# Tuning a minibinder for a NUDIX hydrolase

The target is a NUDIX hydrolase from Verrucomicrobiota, or possibly one domain of it. The binding site spans a highly charged helix, neighboring strands and nearby loops.

Target sequence: MCDYQVGVFPVTADDKLVLVTTRTSGYWIFPKGNVEPGRSDRDVARDEAYEEAGAVGALKSDYYEFETPQGKENRLRLYPMKVKELLKHFPEADERERMVVSFDKAEKMVEKDLREIIRKMRKKYA

The starting minibinder, 65 residues long: MDPEVERLLNNPEFMAWVREYGLEGLGISERRAASITPEQREELFSAMAKALYEEFEADRRAAAQ

The target's helix presents basic R42 and R46, acidic D43, D47 and E51, and aromatic Y50. Its strands supply the stretch from V56 to L59, along with K82 and K84, and its loops add L87 and P91. The starting binder meets this surface mostly through helix 3, with further contacts from helix 2 and the loop between them.

Each candidate is made from the best design so far, called the template, and is compared with it. All structures and binding effects described here come from prediction rather than measurement.

## 1. A51V

A51V makes a far poorer predicted binder. In the template, this alanine on binder helix 3 rests against the target's G57, and with valine there the binder cannot be placed reliably. Glycine has no side chain, so a helix can approach its backbone closely, and a branched valine probably needs more room than that approach leaves.

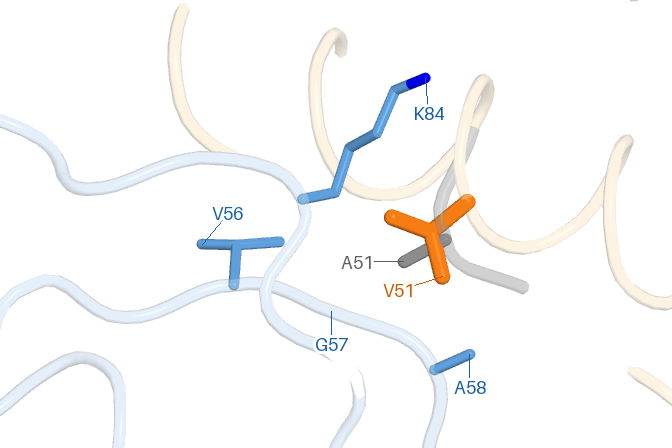
A51V beside target V56, G57, A58 and K84, with the old side chain in gray, the new one in orange and target residues in blue. Here and below, any dashes link polar atoms that lie close in one sampled model; the text goes by what most predictions agree on, which may be fewer bonds.

## 2. G25A and R32Y

Together, G25A and R32Y in binder helix 2 are predicted to destabilize the complex severely. G25 has no steady partner, but R32 forms salt bridges with the target's D47 and E51, which a neutral tyrosine cannot do. No convincing binding mode emerges. Losing the charge is a plausible cause, though this pair cannot show which change is responsible.

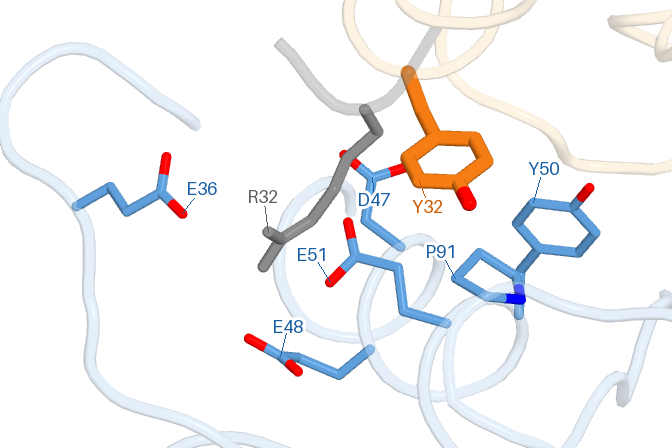
R32Y with target E36, D47, E48, Y50, E51 and P91.

## 3. G25A

On its own, G25A is predicted to be very harmful. The binder's glycine makes no lasting contact with the target, yet adding a methyl group leaves the whole placement uncertain. The contacts do not explain why. This change alone is enough to damage the starting design, so candidate 2 says little about the tyrosine.

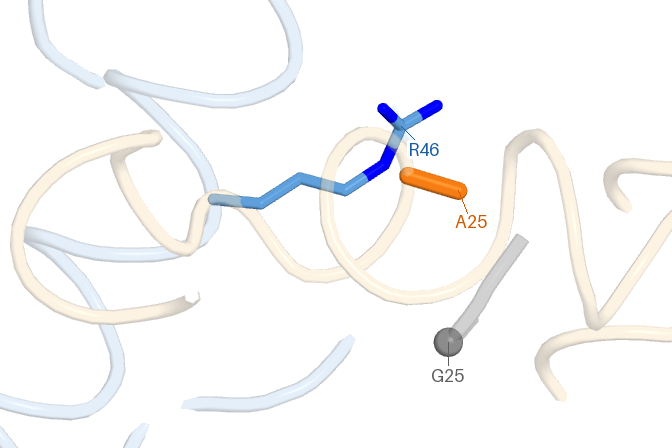
G25A near target R46, with the variant overlaid on the earlier pose.

## 4. E43P

E43P is predicted to diminish binding. The glutamate on binder helix 3 lies against the target's L87, while the proline variant has no well-defined position on the target. Proline lacks a backbone amide hydrogen and restricts backbone angles, so it may distort a helix that supplies much of the interface.

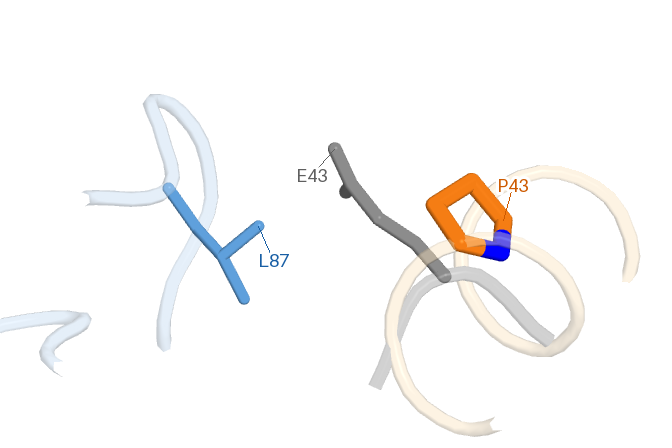
E43P next to target L87.

## 5. N11D and L23E

Combining N11D with L23E gives a far better predicted binder. Binder position 11, in a loop, has no steady target contact before or after. On helix 2, L23 only grazes the target's D43 and R46, and the new glutamate sits near the like charge of D43, hardly an obvious advantage.

Elsewhere, binder Y21 gains packing and hydrogen bonds with target R42. Binder A47 loses touch with target E85, and binder E54 gives up its contact with target A58 and its salt bridge to K82. The benefit may be indirect, arising through Y21, but neither change can be credited separately. Both enter the template.

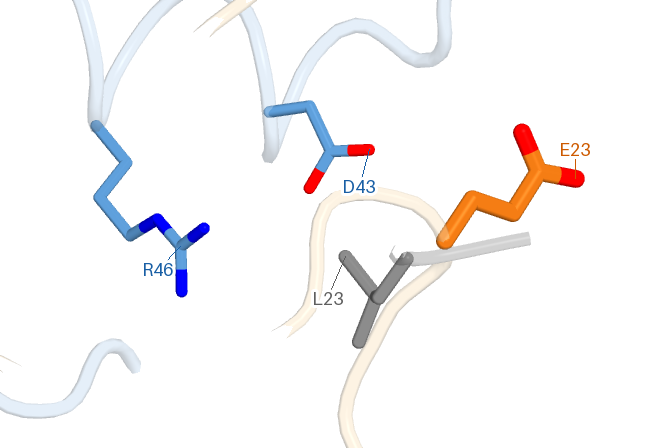
L23E alongside target D43 and R46.

## 6. Y21R and A51Q

The pairing of Y21R and A51Q is predicted to diminish binding sharply. In the template, binder Y21 engages target R42 and hydrogen bonds to the backbone of L59, while binder A51 nestles against target G57 and K84. The variant finds no dependable placement. Either change could be at fault, since arginine brings positive charge toward R42 and glutamine adds bulk where valine already fares badly.

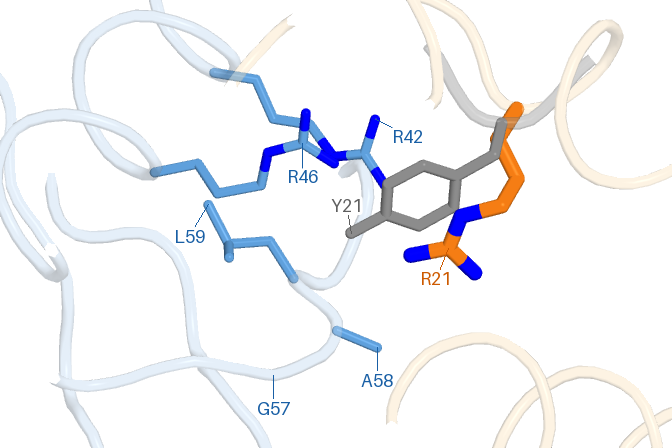
Y21R overlaid on the earlier pose, with target R42, R46, G57, A58 and L59.

## 7. E24K and A51R

With E24K and A51R, the design is a much poorer predicted binder. E24, on binder helix 2, forms a salt bridge with target R39, although it also lies near the acidic D43 and D47. Lysine cannot keep that bridge, and arginine at binder position 51 probably crowds target G57 and K84. The modelled complex is too uncertain to reveal new contacts, and the two effects cannot be separated.

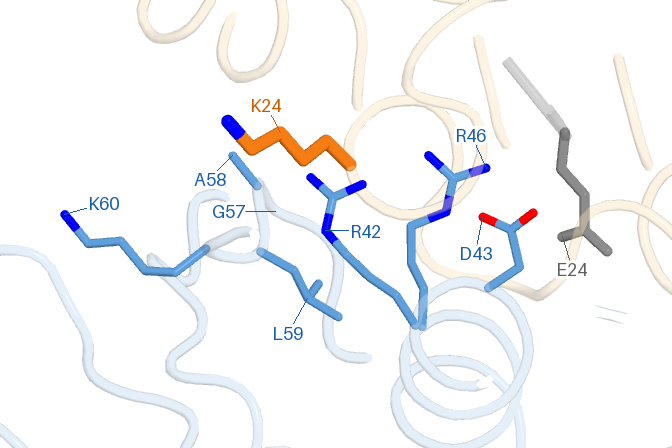
E24K overlaid on the earlier pose, with target residues including R42, D43 and R46.

## 8. E24F

E24F is predicted to be harmful. The binder's new phenylalanine still reaches target R39, but packing replaces the salt bridge. Binder S29 also loses its contact with R39, while binder A47 regains target E85. The charge pairing seems to be worth more than relief from the target's nearby acids.

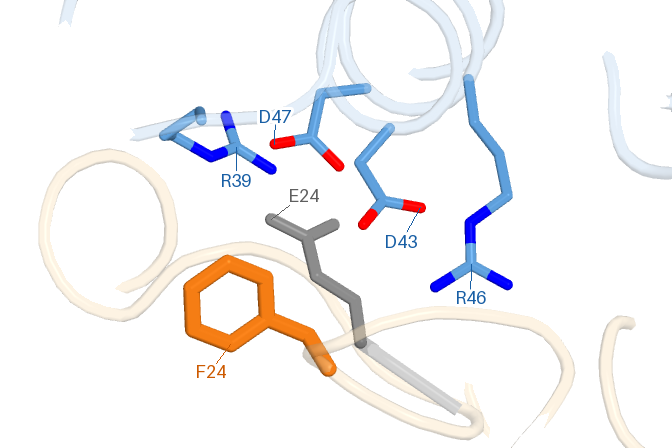
E24F among target R39, D43, R46 and D47.

## 9. I36V and L44M

I36V and L44M together are predicted to destabilize the complex greatly. The binder's loop residue I36 touches target Y50 and P91, whereas the shorter valine reaches only P91. On helix 3, methionine keeps leucine's contact with target Y50 and adds L87.

The binder also shifts. Its Q40 meets target H89 and its E55 gains a salt bridge to target R42, but its Y21 loses packing on R42 and hydrogen bonds to R42 and L59. Even conservative swaps can move a whole interface, though the share due to each is unknown.

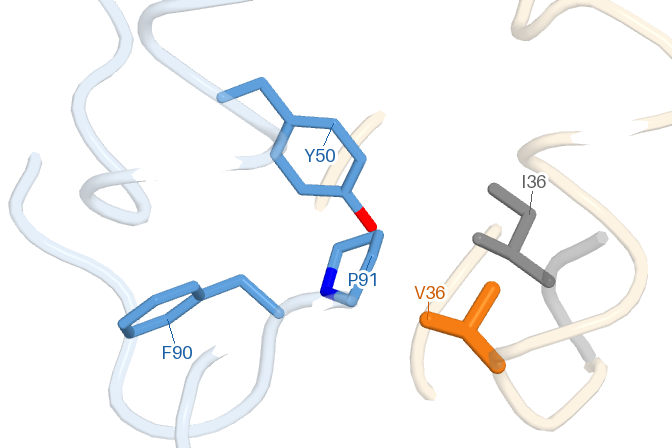
I36V near target Y50, F90 and P91.

## 10. R32Y

Made alone, R32Y yields a far poorer predicted binder. In this template, binder R32 forms salt bridges with the target's E36, D47, E48 and E51, and with tyrosine no clear docking arrangement remains. The arginine probably anchors helix 2 to this acidic patch, despite the like charge of target R39 nearby.

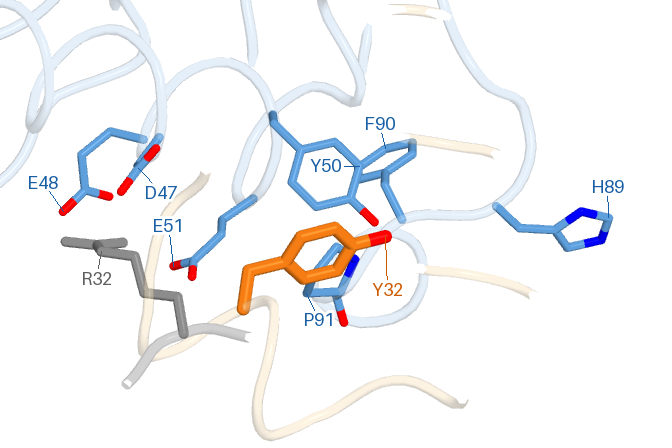
R32Y overlaid on the earlier pose, with target residues including D47, E48, Y50, E51 and P91.

## 11. G25A

On the current template, G25A is predicted to boost binding. The binder's glycine makes a backbone hydrogen bond to target R46, and alanine packs against that residue instead. The binder moves, its R31 forming a salt bridge with target D47 and its Q40 and A47 meeting target H89 and E85, respectively. Binder Y21 lets go of target R42.

The same change is predicted to be very harmful in candidate 3, and the backgrounds differ only by N11D and L23E. One or both apparently allow an arrangement in which the methyl group is useful. G25A is carried forward.

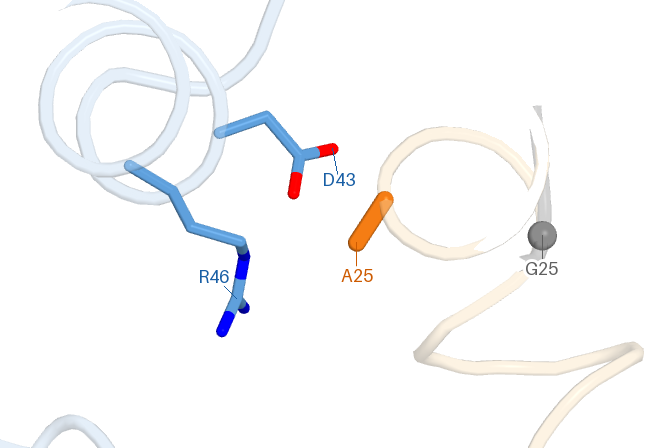
G25A with target D43 and R46, the old binder overlaid on the new pose.

## 12. Q40E and A51R

Q40E plus A51R, both on binder helix 3, is predicted to be strongly harmful. The original residues lie against target H89 and G57, respectively, and their replacements leave the binding mode unresolved. Q40E may contribute, but every candidate that enlarges A51 fares much worse, which suggests a shortage of space over G57.

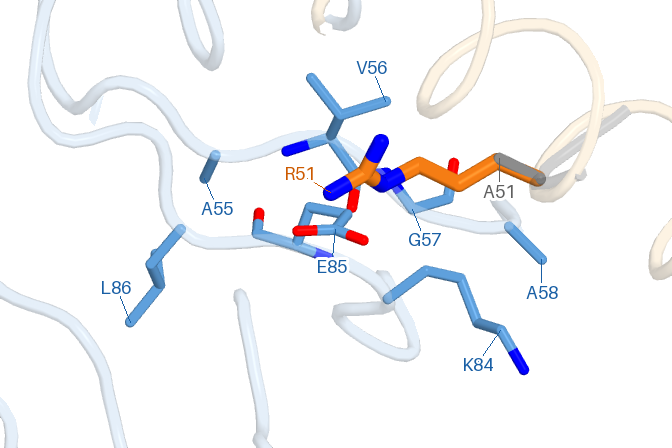
A51R overlaid on the earlier pose, with target residues including V56, G57, K84 and E85.

## 13. R32Y and P38E

R32Y combined with P38E is predicted to stabilize the complex. In this template, binder R32 packs against target Y50 and E51 and keeps a salt bridge only to E51. Tyrosine preserves that packing, extends it to target D47 and P91, and hydrogen bonds to E51. Position 38, on binder helix 3, has no steady target contact as either residue.

Compared with candidate 10, the arginine has less charge pairing to lose, and binder R31 now pairs with target D47. That may make a broad aromatic ring a worthwhile trade, although an indirect contribution from P38E cannot be excluded. Both changes join the template.

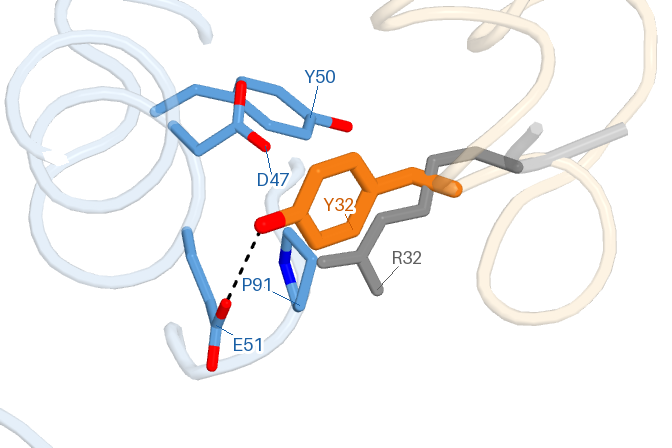
R32Y with target D47, Y50, E51 and P91.

## 14. E43Q

E43Q is predicted to be harmless, with no clear gain. The binder's glutamate rests on target L87, while glutamine only brushes it. Neither the charge nor close packing seems essential here, which supports the idea that proline's problem in candidate 4 lies in the backbone. The template keeps E43.

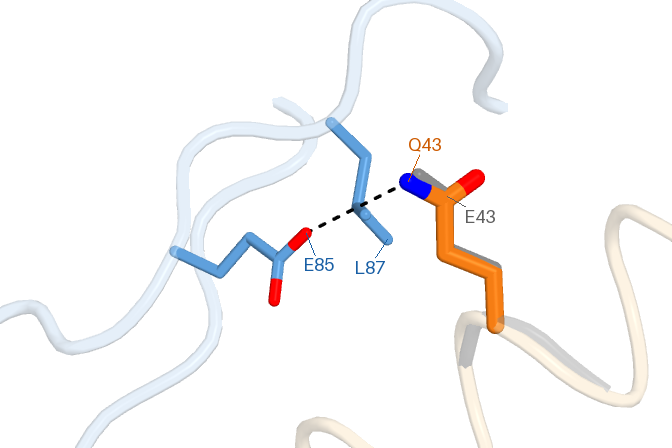
E43Q beside target E85 and L87.

## 15. E54D

Predicted binding is about the same with E54D. On binder helix 3, E54 touches target A58 and forms salt bridges with K82 and K84. The shorter aspartate retains only the packing and salt bridge with K84. An acid that reaches this lysine may be sufficient, but E54 stays in the template.

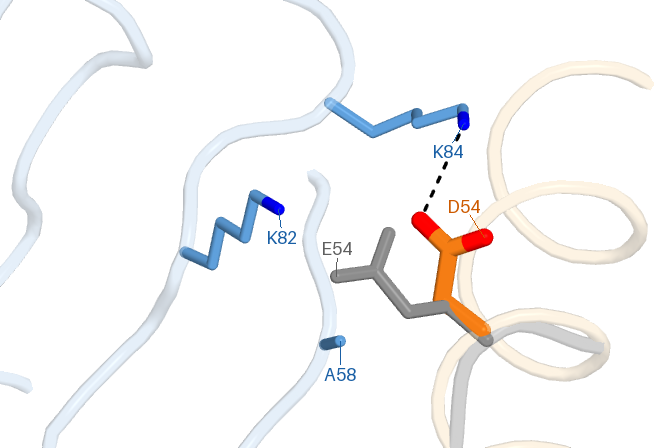
E54D with target A58, K82 and K84.

## 16. Y32P and M48A

Y32P and M48A produce a much poorer predicted binder. They remove the binder's ring from target D47, Y50, E51 and P91, and shorten the helix 3 side chain that lies against target R46 and V56. The resulting complex has no trustworthy geometry. Lost packing at either position, or distortion of helix 2 by proline, could account for this.

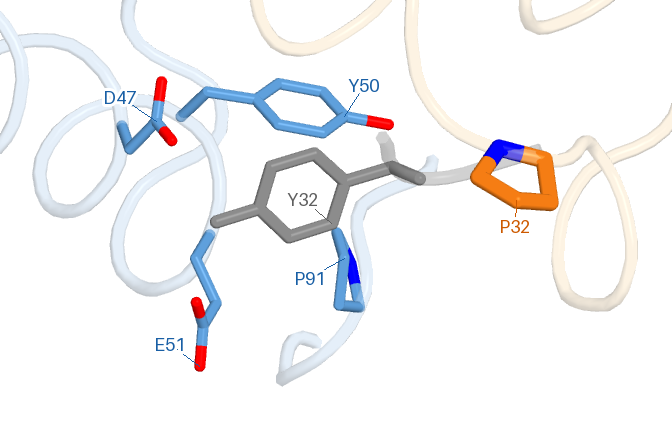
Y32P overlaid on the earlier pose, with target D47, Y50, E51 and P91.

## 17. A25S

A25S is predicted to destabilize the complex. The binder's serine keeps alanine's packing against target R46 and adds hydrogen bonds to D43 and R46, so the contacts alone do not explain the decline. One possibility is that these bonds fail to repay the cost of taking a hydroxyl out of water.

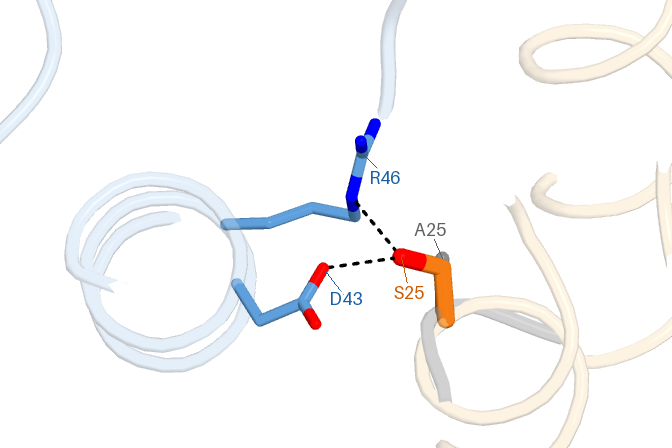
A25S next to target D43 and R46.

## 18. L44Y

L44Y is predicted to diminish binding substantially. Both side chains on binder helix 3 contact target Y50, but their surroundings differ. Binder I28 loses target D47 and Y50, binder E43 loses target L87, and binder E24 comes near the like charge of D47. A regained contact between binder I36 and target P91 does not appear to compensate. The larger ring may wedge neighboring residues away from the surface.

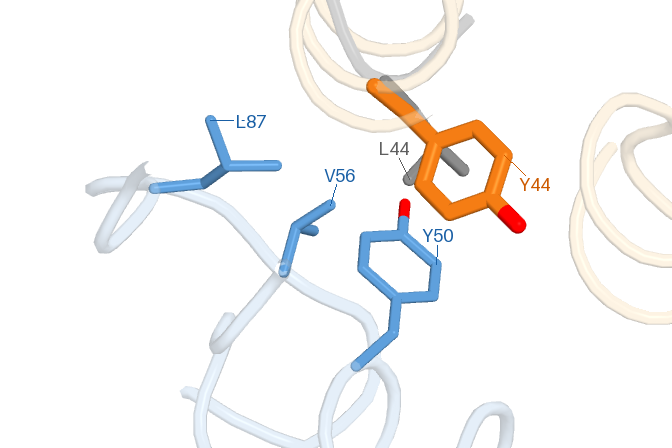
L44Y among target Y50, V56 and L87.

## 19. Y32E

Y32E is predicted to be very harmful. The binder's tyrosine spreads across target D47, Y50, E51 and P91, whereas the glutamate variant cannot be positioned with any certainty. The change removes the aromatic surface and points a negative charge at an acidic patch, so lost packing and repulsion probably both contribute.

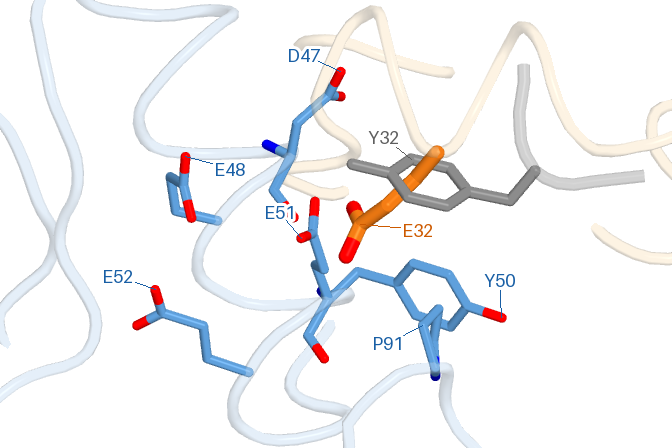
Y32E overlaid on the earlier pose, with target D47, E48, Y50, E51, E52 and P91.

## The final design

Candidate 13 is the best design overall and a far better predicted binder than the start, with a confidently modelled interface. It carries N11D, L23E, G25A, R32Y and P38E.

Final sequence: MDPEVERLLNDPEFMAWVREYGEEALGISERYAASITEEQREELFSAMAKALYEEFEADRRAAAQ

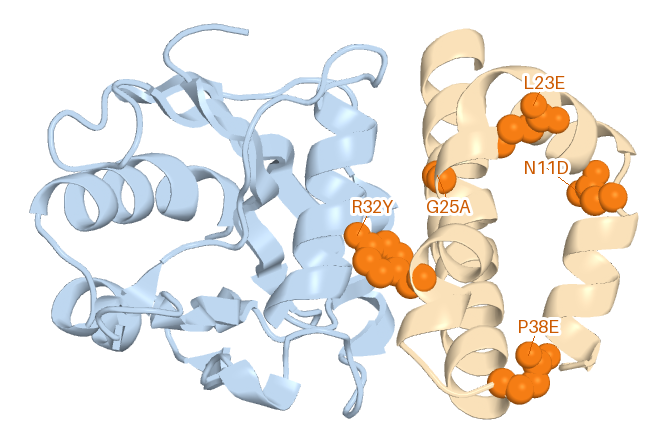
The whole final complex, with the target in pale blue, the binder in pale orange and side chains that differ from the start as orange spheres.

## What this target wants from a binder

Along binder helix 3, the predictions favor nonpolar side chains of closely matched size: alanine at 51 over target G57, and leucine at 44 against target Y50. Binder M48 covers target R46 and V56, though its importance is not tested alone. Acidic residues complete this face, with glutamate or aspartate at 54 reaching target K84 and the unvaried E55 pairing with target R42 and R46. Binder position 43 accepts glutamate or glutamine.

On binder helix 2, the predictions favor glutamate at 24 for target R39 and alanine at 25 against target R46. Binder I28 and Y32 pack around target D47 and Y50, while binder R31 supplies a positive charge for D47. These preferences depend on context. Alanine at 25 is predicted to help only with N11D and L23E present, and tyrosine at 32 comes out ahead only alongside all the other retained changes. In the earlier setting where arginine at 32 engages the wider acidic patch, arginine is preferred.

The predictions argue against larger residues at binder position 51, tyrosine at 44, phenylalanine at 24, serine at 25, an acid at 32, and proline at the helical contact positions tried.